Mutating a helical minibinder against an Asp23/Gls24 family protein

The starting design was a 64-residue minibinder that laid two helices against a largely helical surface of its target, an Asp23/Gls24 family envelope stress response protein from Eubacteriales.

Target sequence: MNELANTKAMDTVKIADEVVATIAGITALEVENIRLNLSGGLLSKKTSAKGVKVESKEDGLYLYMSATVKYGCQIHIVAQTLQQRVRKAVEDMTGLNVSSINVNVTTIVNDDLPVESPAVSDEE

Starting binder: GSSEEREEEIRKAYRELMQALQALRKRLLARSDPERRKRIDEAWDKFFERFYKRFERLMEEIRQ

Predicted starting complex, target first:
């Protein structure tokens, strides 16, 4: 398994991935017309529950975000704004290089975007 | 009652997350180049300020 090779340099590689996912999730709340697909809420400790997957590779971090957008917005502009805000926040706060941010828009809604829940459990 | 209990649980989770983030902040800063340490530290300050404001908004939405 190649996952352990990515952790060789640091004692805190798993912790760093969780922090990066949290930074991305909170930063995403600042972007209009898009929300991450959170299953456990903002305060969940699970990376997938925050709608952000983080992979640490030799050339930097790869982020994968799953999101819902509001119908009628320019999806590519909104996704690009999310990418720019998250990249800046993560790089500024950690000093780590972000090689790639992928935003997968899975859902388009005609109503209000999903309400964020600051859940403390695995589910909402 | 149960609204106060839910609010207290959420605030506790927020504090625990903040404590974990601050601990990691210290470790990252200790490993950072001295020249960049101030900028990284300022970025963390701005992030916590934004998070606190967003957290307050979320708590207000829950009470409604």
């Amino acid at each position: 398994m190649n996952e352990l090779a990515n952790t060789k340099a640091m004692d805190t590689v798993k912790i760093a991935d969780e922090v990066v996912a949290t930074i991305a999730g909170i930063t995403a709340l600042e972007v209009e017309n898009i929300r991450l697909n959170l299953s456990g809420g903002l305060l969940s400790k699970k990376t997938s529950a925050k709608g952000v997957k983080v992979e640490s590779k030799e050339d930097g971090l790869y982020l994968y975000m799953s999101a819902t957008v509001k119908y009628g917005c320019q999806i590519h502009i909104v996704a690009q704004t999310l990418q720019q805000r998250v990249r800046k926040a993560v790089e500024d706060m950690t000093g780590l290089n972000v090689s790639s941010i992928n935003v997968n828009v899975t859902t388009i809604v005609n109503d209000d975007l999903p309400v964020e829940s600051p859940a403390v459990s695995d589910e909402e | 009652g149960s609204s106060e209990e839910r609010e207290e649980e959420i605030r506790k989770a927020y504090r625990e997350l903040m404590q974990a983030l601050q601990a990691l902040r210290k470790r990252l800063l200790a490993r950072s180049d001295p020249e960049r340490r101030k900028r990284i530290d300022e970025a963390w300050d701005k992030f916590f300020e934004r998070f606190y404001k967003r957290f307050e908004r979320l708590m207000e939405e829950i009470r409604q």

On the binder's first helix, Leu17, Leu24 and Leu28 covered target Thr22, Ile15, Val19 and Thr94. On the second, Ile40, Ala43, Trp44 and Phe47 gathered around target Met93, while Phe47 and Phe51 met target Ile26. Farther along, binder Arg50 and Arg54 formed salt bridges with target Glu30 and Glu116, respectively. All structures and mutation effects described here were computed by prediction, not measured. Each trial mutated the running best binder, initially this design.

1. Taken on its own, F47I appeared to disfavor predicted binding strongly. Binder Phe47 had reached from the second helix to target Ile23, Ile26 and Met93, and with isoleucine the binder could not be placed reliably. A shorter, branched side chain probably could not span that hydrophobic patch as the ring did.

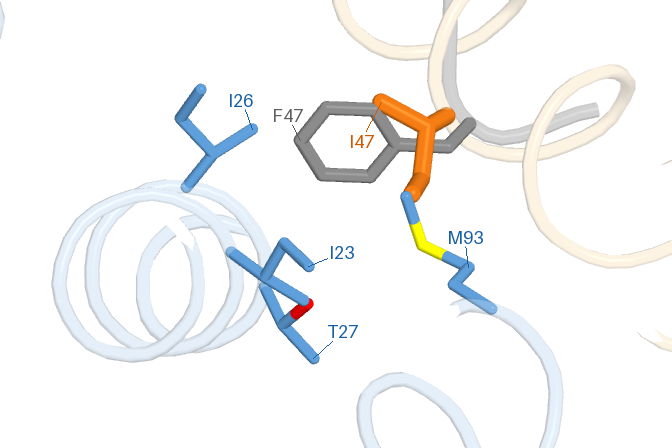
F47I overlaid on the earlier pose, with the old side chain gray, the new one orange, and target Ile23, Ile26 and Met93 blue. The close-ups each come from a single predicted structure, whose polar contacts are dashed; the description keeps to bonds found in a majority of the models.

2. With I40E, the binder was expected to bind far less tightly. Binder Ile40 had rested against target Met93, and the variant had no dependable pose. The likely cost was exchanging a hydrophobic contact for a carboxylate, which methionine cannot compensate for lost water.

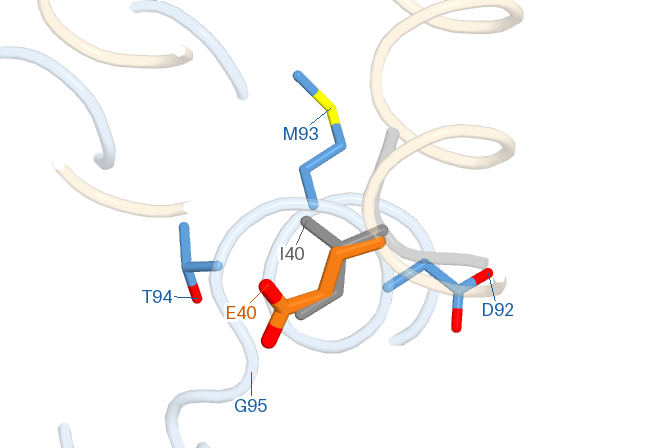
I40E overlaid on the earlier pose, beside target Asp92, Met93 and Thr94.

3. For A43V with F51Y, the short version was much worse predicted binding. Binder Ala43 had sat against target Asp92 and Met93, and binder Phe51 against target Ile26 and Leu43. Both mutations added bulk and could have caused crowding, but no convincing complex emerged to show which mattered.

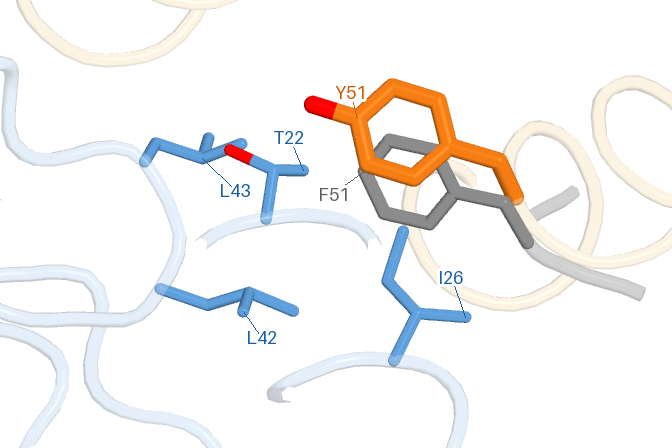
F51Y with target Thr22, Ile26, Leu42 and Leu43.

4. The R50Y variant showed reduced binding in the prediction. Binder Arg50 had lain against target Glu30 and paired with its charge. Tyrosine cannot make that salt bridge, a plausible reason for the loss, although the variant's placement was too uncertain to inspect.

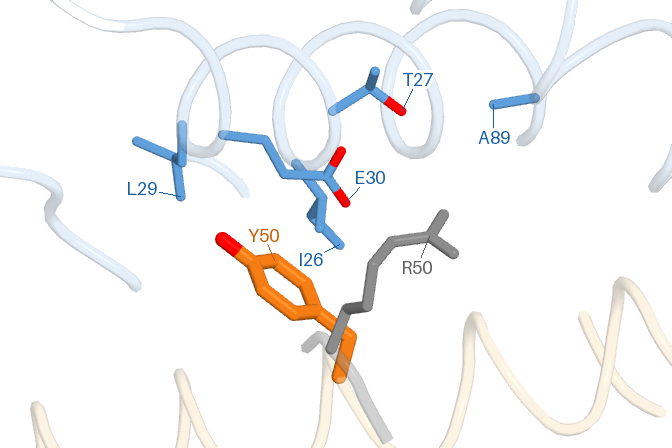
R50Y with target Ile26, Leu29 and Glu30.

5. For L21F with F47T, the computed call was binding greatly weakened relative to the running best. Binder Leu21, on the first helix, had only grazed target Val19, whereas binder Phe47 had been well packed. No reliable pose remained. Losing that ring could have sufficed, given trial 1, so the effect of L21F stayed unknown.

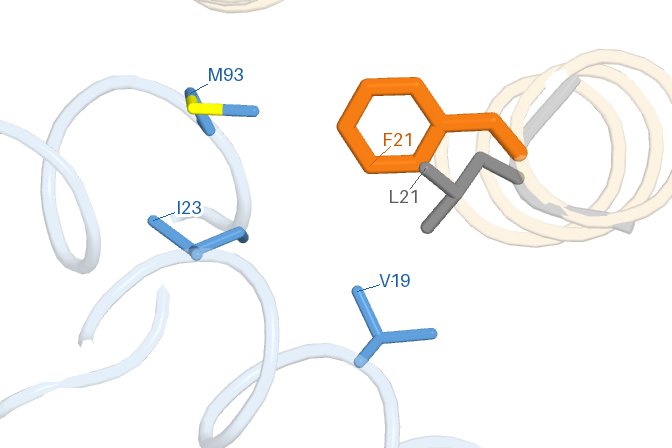
L21F overlaid on the earlier pose, near target Val19, Ile23 and Met93.

6. Taken together, L28V and A43P appeared to favor predicted binding, and both entered the running best. Binder Val28 kept the contact with target Thr94, while binder Pro43 touched target Asp92 but no longer Met93. The pose shifted, bringing binder Leu21, Arg50 and Phe51 onto target Ile23, Ile26 and Thr22, respectively, and taking binder Ile10 off target Pro118. Proline can bend a helix and may have reseated this one, but neither mutation was tested alone.

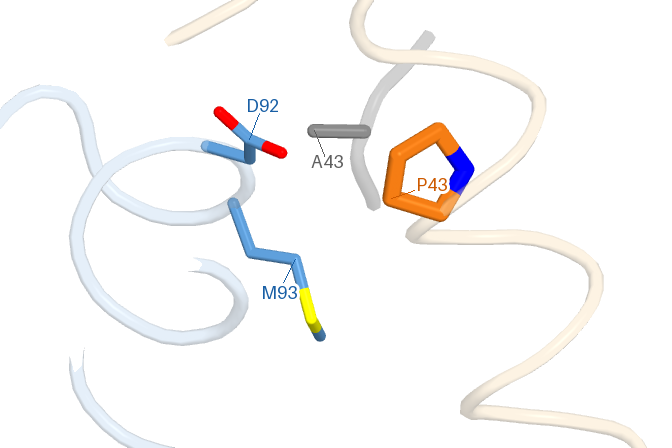
A43P with target Asp92 and Met93.

7. With F55M and R57T, the binder was expected to bind less tightly. Late in the second helix, Met55 packed against target Leu43, which the phenylalanine had only brushed; binder position 57 had no lasting contact either way. Binder Leu17 gained target Thr22, but binder Leu21 and Leu58 lost target Ile23 and Leu43, respectively. Those losses may have outweighed the gains.

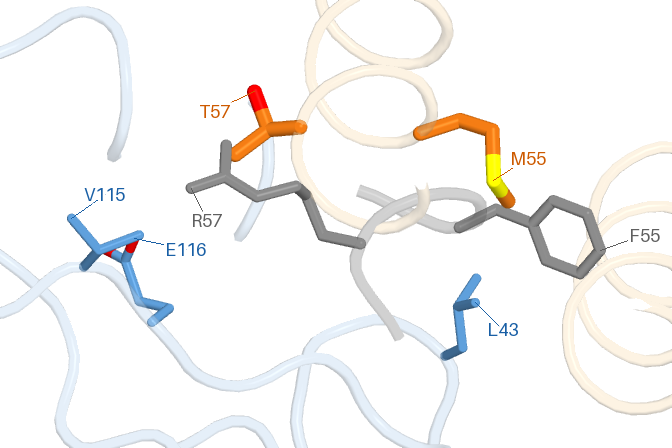
F55M and R57T with target Leu43, Val115 and Glu116.

8. For W44M, the prediction came down to much worse binding. Binder Trp44 had both packed against target Met93 and hydrogen-bonded to its backbone, and the variant found no trustworthy pose. Methionine is hydrophobic but has neither the broad ring nor the NH donor of an indole, so hydrophobicity alone was apparently insufficient.

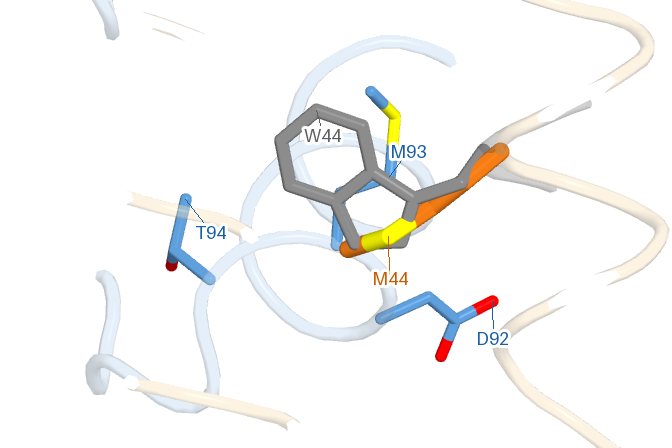
W44M overlaid on the earlier pose, beside target Asp92, Met93 and Thr94.

9. The L17T variant showed reduced modelled binding. Binder Leu17 had packed against target Glu18 and Leu43, whereas threonine scarcely reached target Thr22 and Leu43. Binder Tyr14 and Leu58 also lost target Leu43, and binder Leu21 lost target Ile23. The shorter, polar side chain seemed to loosen packing more widely, despite a new hydrogen bond from binder Arg36 to the backbone of target Asp92.

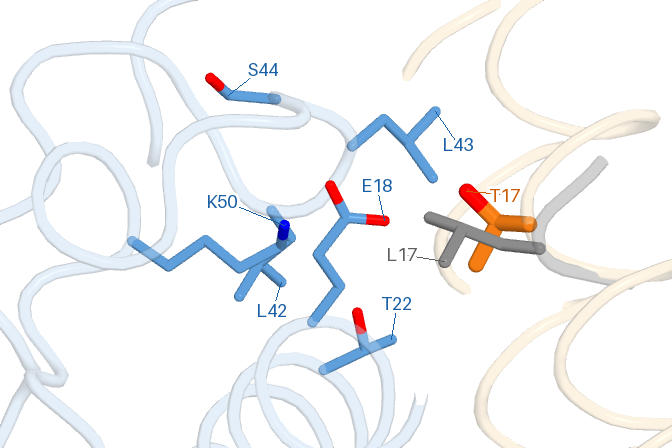
L17T with target Glu18, Thr22 and Leu43.

10. The call on A20Q was predicted binding about level with the running best, and the mutation was not kept. On the first helix, Ala20 had just skimmed target Val19, and the longer glutamine packed against it. An added contact thus brought no evident benefit, perhaps because restraining a flexible polar side chain has its own cost.

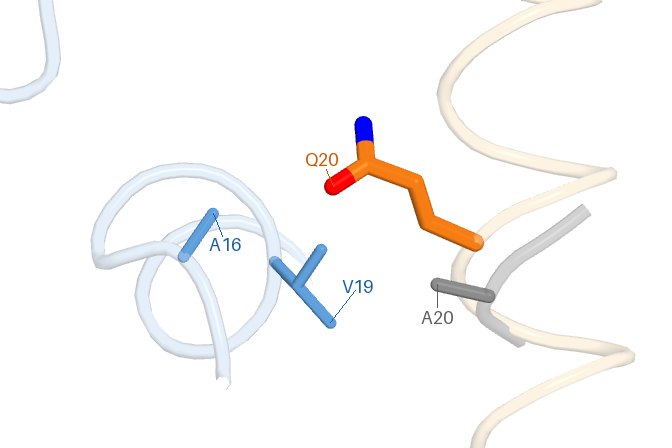
A20Q with target Ala16 and Val19.

11. As a pair, V28Y and W44M appeared to disfavor computed binding heavily. Binder Val28 had touched target Thr94, next to the Met93 held by binder Trp44, and the variant could not be docked with confidence. W44M alone had already caused a large drop, so this said little about tyrosine at binder position 28.

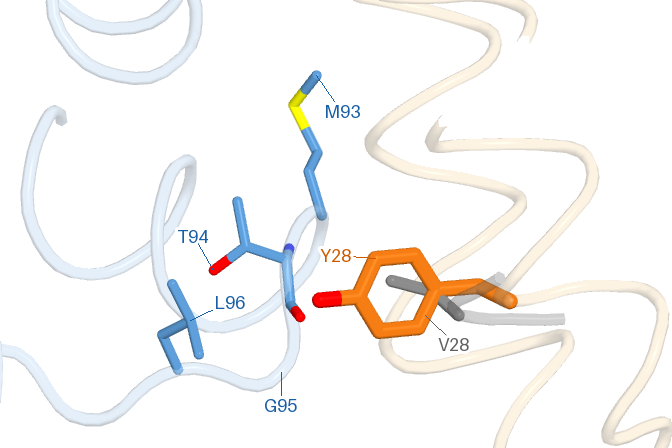
V28Y overlaid on the earlier pose, near target Met93, Thr94 and Gly95.

12. With L17F and R36N, the binder was expected to bind much less tightly. Binder Leu17 had fitted against target Glu18 and Leu43, while binder Arg36 had made only glancing contact with target Gly95. No clear pose survived. The ring may have been too bulky for the leucine's site, but a cost from R36N could not be excluded.

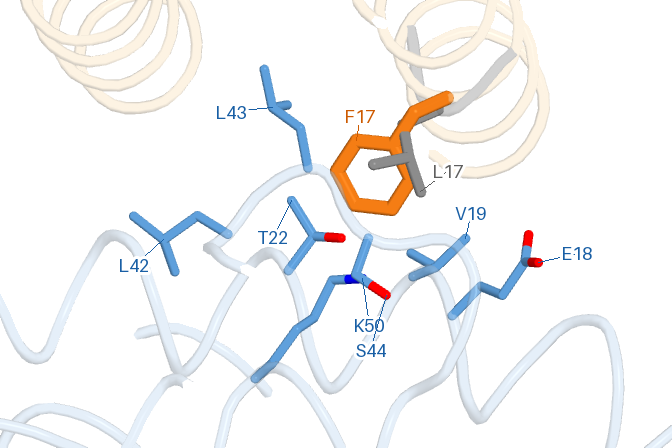
L17F overlaid on the earlier pose, among target Glu18, Val19, Thr22 and Leu43.

13. In short, E16Q with L21R gave far worse predicted binding. Binder Leu21 had covered target Val19 and Ile23, but arginine found no stable partner, and the binder adopted a different pose. There, binder Gln16 hydrogen-bonded to target Thr22 and lay against Leu43, whereas the glutamate had only brushed target Lys45. A charge facing the hydrophobic patch was the likelier culprit, though it was not isolated.

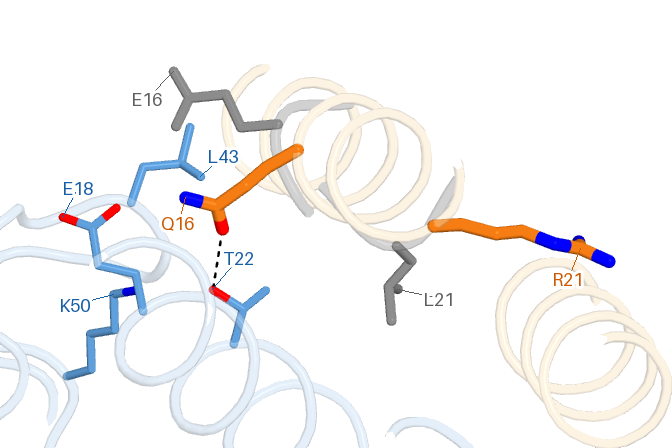
E16Q and L21R, with the old binder overlaid on the new pose, near target Glu18, Thr22 and Leu43.

14. The R54Y variant showed improved predicted binding and became the running best. Like the arginine, binder Tyr54 lay against target Ile26 and Leu29, but it also reached target loop residues Leu42 and Leu43 and hydrogen-bonded to the Leu42 backbone. A hydrogen bond replaced the salt bridge to target Glu116, and binder Arg36 gained one to the backbone of target Asp92. A ring with a polar tip probably suited this leucine-rich site better than a charge did.

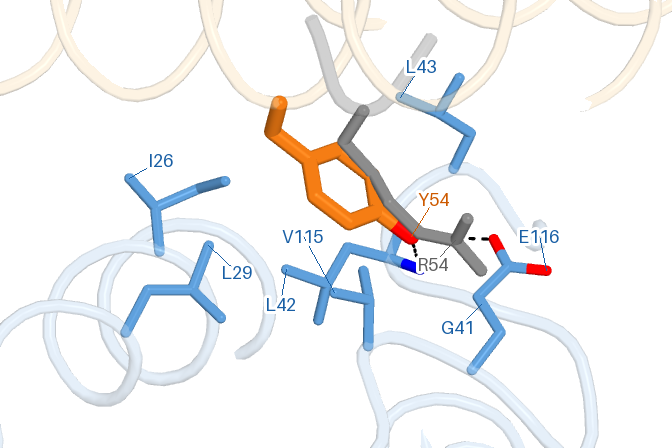
R54Y with target Ile26, Leu29, Leu42, Leu43 and Glu116.

15. For W44M with F47M, the computed verdict was binding far weaker than that of the running best. Binder Trp44 had held target Met93, and binder Phe47 had bridged target Thr22, Ile23, Ile26 and Met93. No credible pose remained, suggesting again that flexible aliphatic chains were poor substitutes for these rings, although F47M was not tested separately.

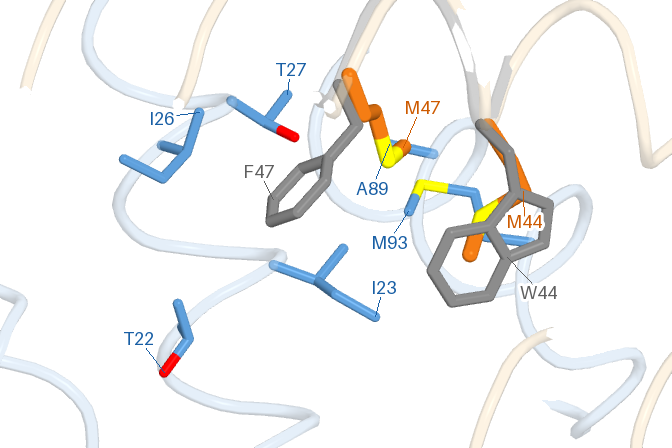
F47M and W44M overlaid on the earlier pose, near target Thr22, Ile23, Ile26 and Met93.

16. Taken together, W44T and F47Y appeared to disfavor modelled binding sharply. Binder Thr44 made no persistent contact, and binder Tyr47 left target Thr22, Ile23 and Ile26 to lie against Ala89, Asp92 and Met93, hydrogen-bonding to Asp92. The first helix moved too, with binder Tyr14 and Leu17 leaving target Leu43. The missing indole, the hydroxyl's need for a polar partner, or both could have driven the shift.

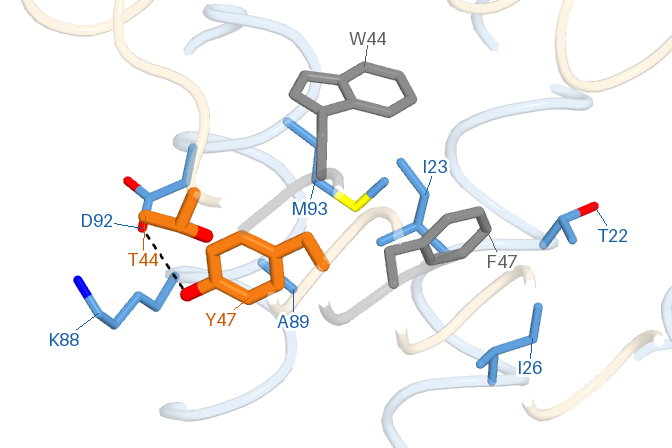
F47Y and W44T with target Ile23, Ile26, Ala89, Asp92 and Met93.

17. With L21V, the binder was expected to bind about as tightly, and the running best kept its leucine. Valine retained target Val19 but lost Ile23, while binder Pro43 picked up target Met93. The position seemed to tolerate a smaller side chain that remained hydrophobic.

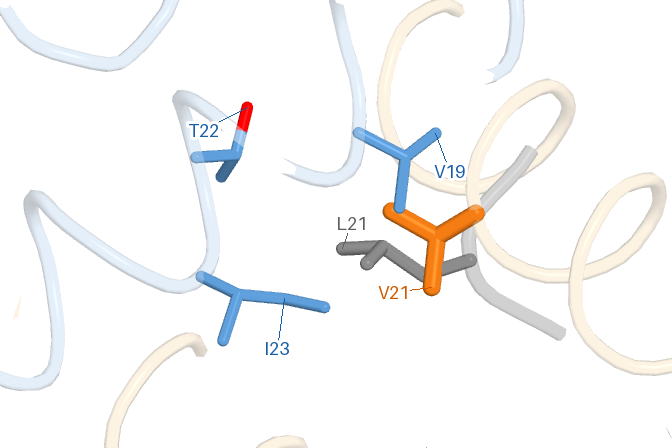
L21V with target Val19, Thr22 and Ile23.

18. The short version for L21V with R50Y was far worse predicted binding. The variant had no well-defined pose in which to check the packing against target Val19 and Ile23. Since L21V alone had been roughly neutral, the result pointed to R50Y and the lost salt bridge with target Glu30, in agreement with trial 4.

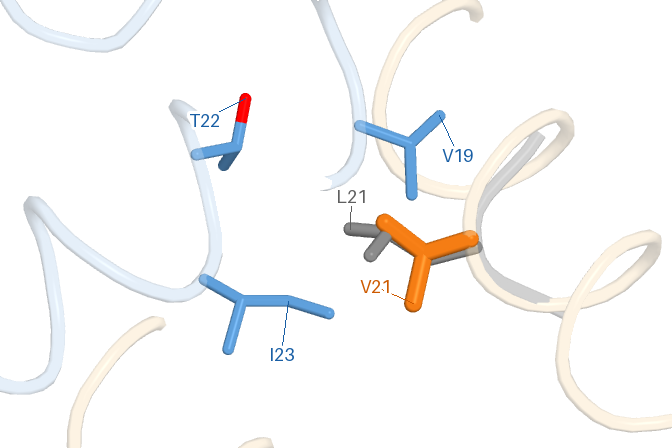
L21V overlaid on the earlier pose, near target Val19, Thr22 and Ile23.

19. The variant with E16R and M18V showed improved computed binding, and both mutations were kept. Binder Glu16 had by then been paired with target Lys45; Arg16 instead formed a salt bridge with target Glu18 and lay against Lys45 despite their like charges. Binder position 18 had no consistent target contact before or after. The new bridge was the visible explanation, but an indirect contribution from M18V remained possible.

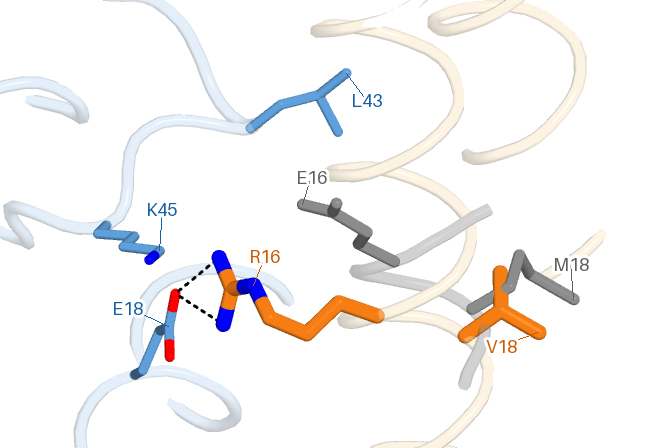
E16R and M18V with target Glu18, Leu43 and Lys45.

That variant was the best overall, carrying E16R, M18V, L28V, A43P and R54Y. Its predicted binding was far better than the starting design's, and its interface was modelled with confidence.

Final binder: GSSEEREEEIRKAYRRLVQALQALRKRVLARSDPERRKRIDEPWDKFFERFYKYFERLMEEIRQ

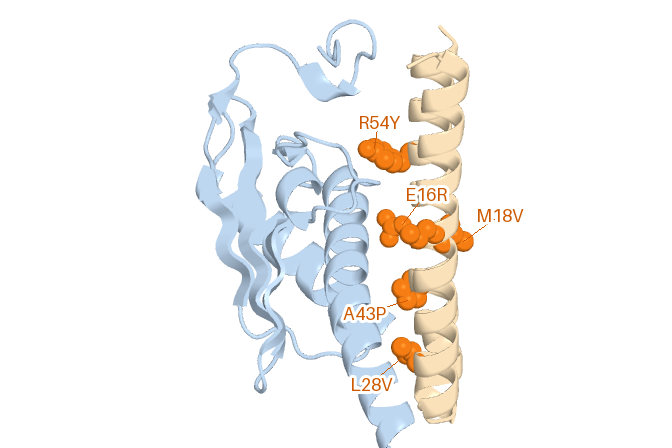
The final complex, with the target pale blue, the binder pale orange, and side chains that differ from the start as orange spheres.

Against this target, the predictions favored an aromatic face on the binder's second helix. Trp44 supplied packing and a backbone hydrogen bond at target Met93, Phe47 and Phe51 covered the patch around target Thr22 and Ile26, and Tyr54 extended that face to the target's Leu42 and Leu43 loop. On the first helix they favored aliphatic side chains: leucine at 17, and leucine or valine at 21. Binder Leu24 and Val28 covered target Thr94, while binder Tyr14 and Leu58 joined the packing on target Leu43.

Around this core, the predictions favored arginines facing target glutamates, with binder Arg50 at Glu30 and, less certainly, binder Arg16 at Glu18. Binder Val28 with Pro43, like Arg16 with Val18, was supported only as a pair. The predictions argued against replacing binder Trp44, Phe47 or Arg50, shortening Leu17 to a polar residue, or putting an acid at binder position 40 and, probably, a positive charge at 21. Added contacts were not enough when they came at the expense of that core.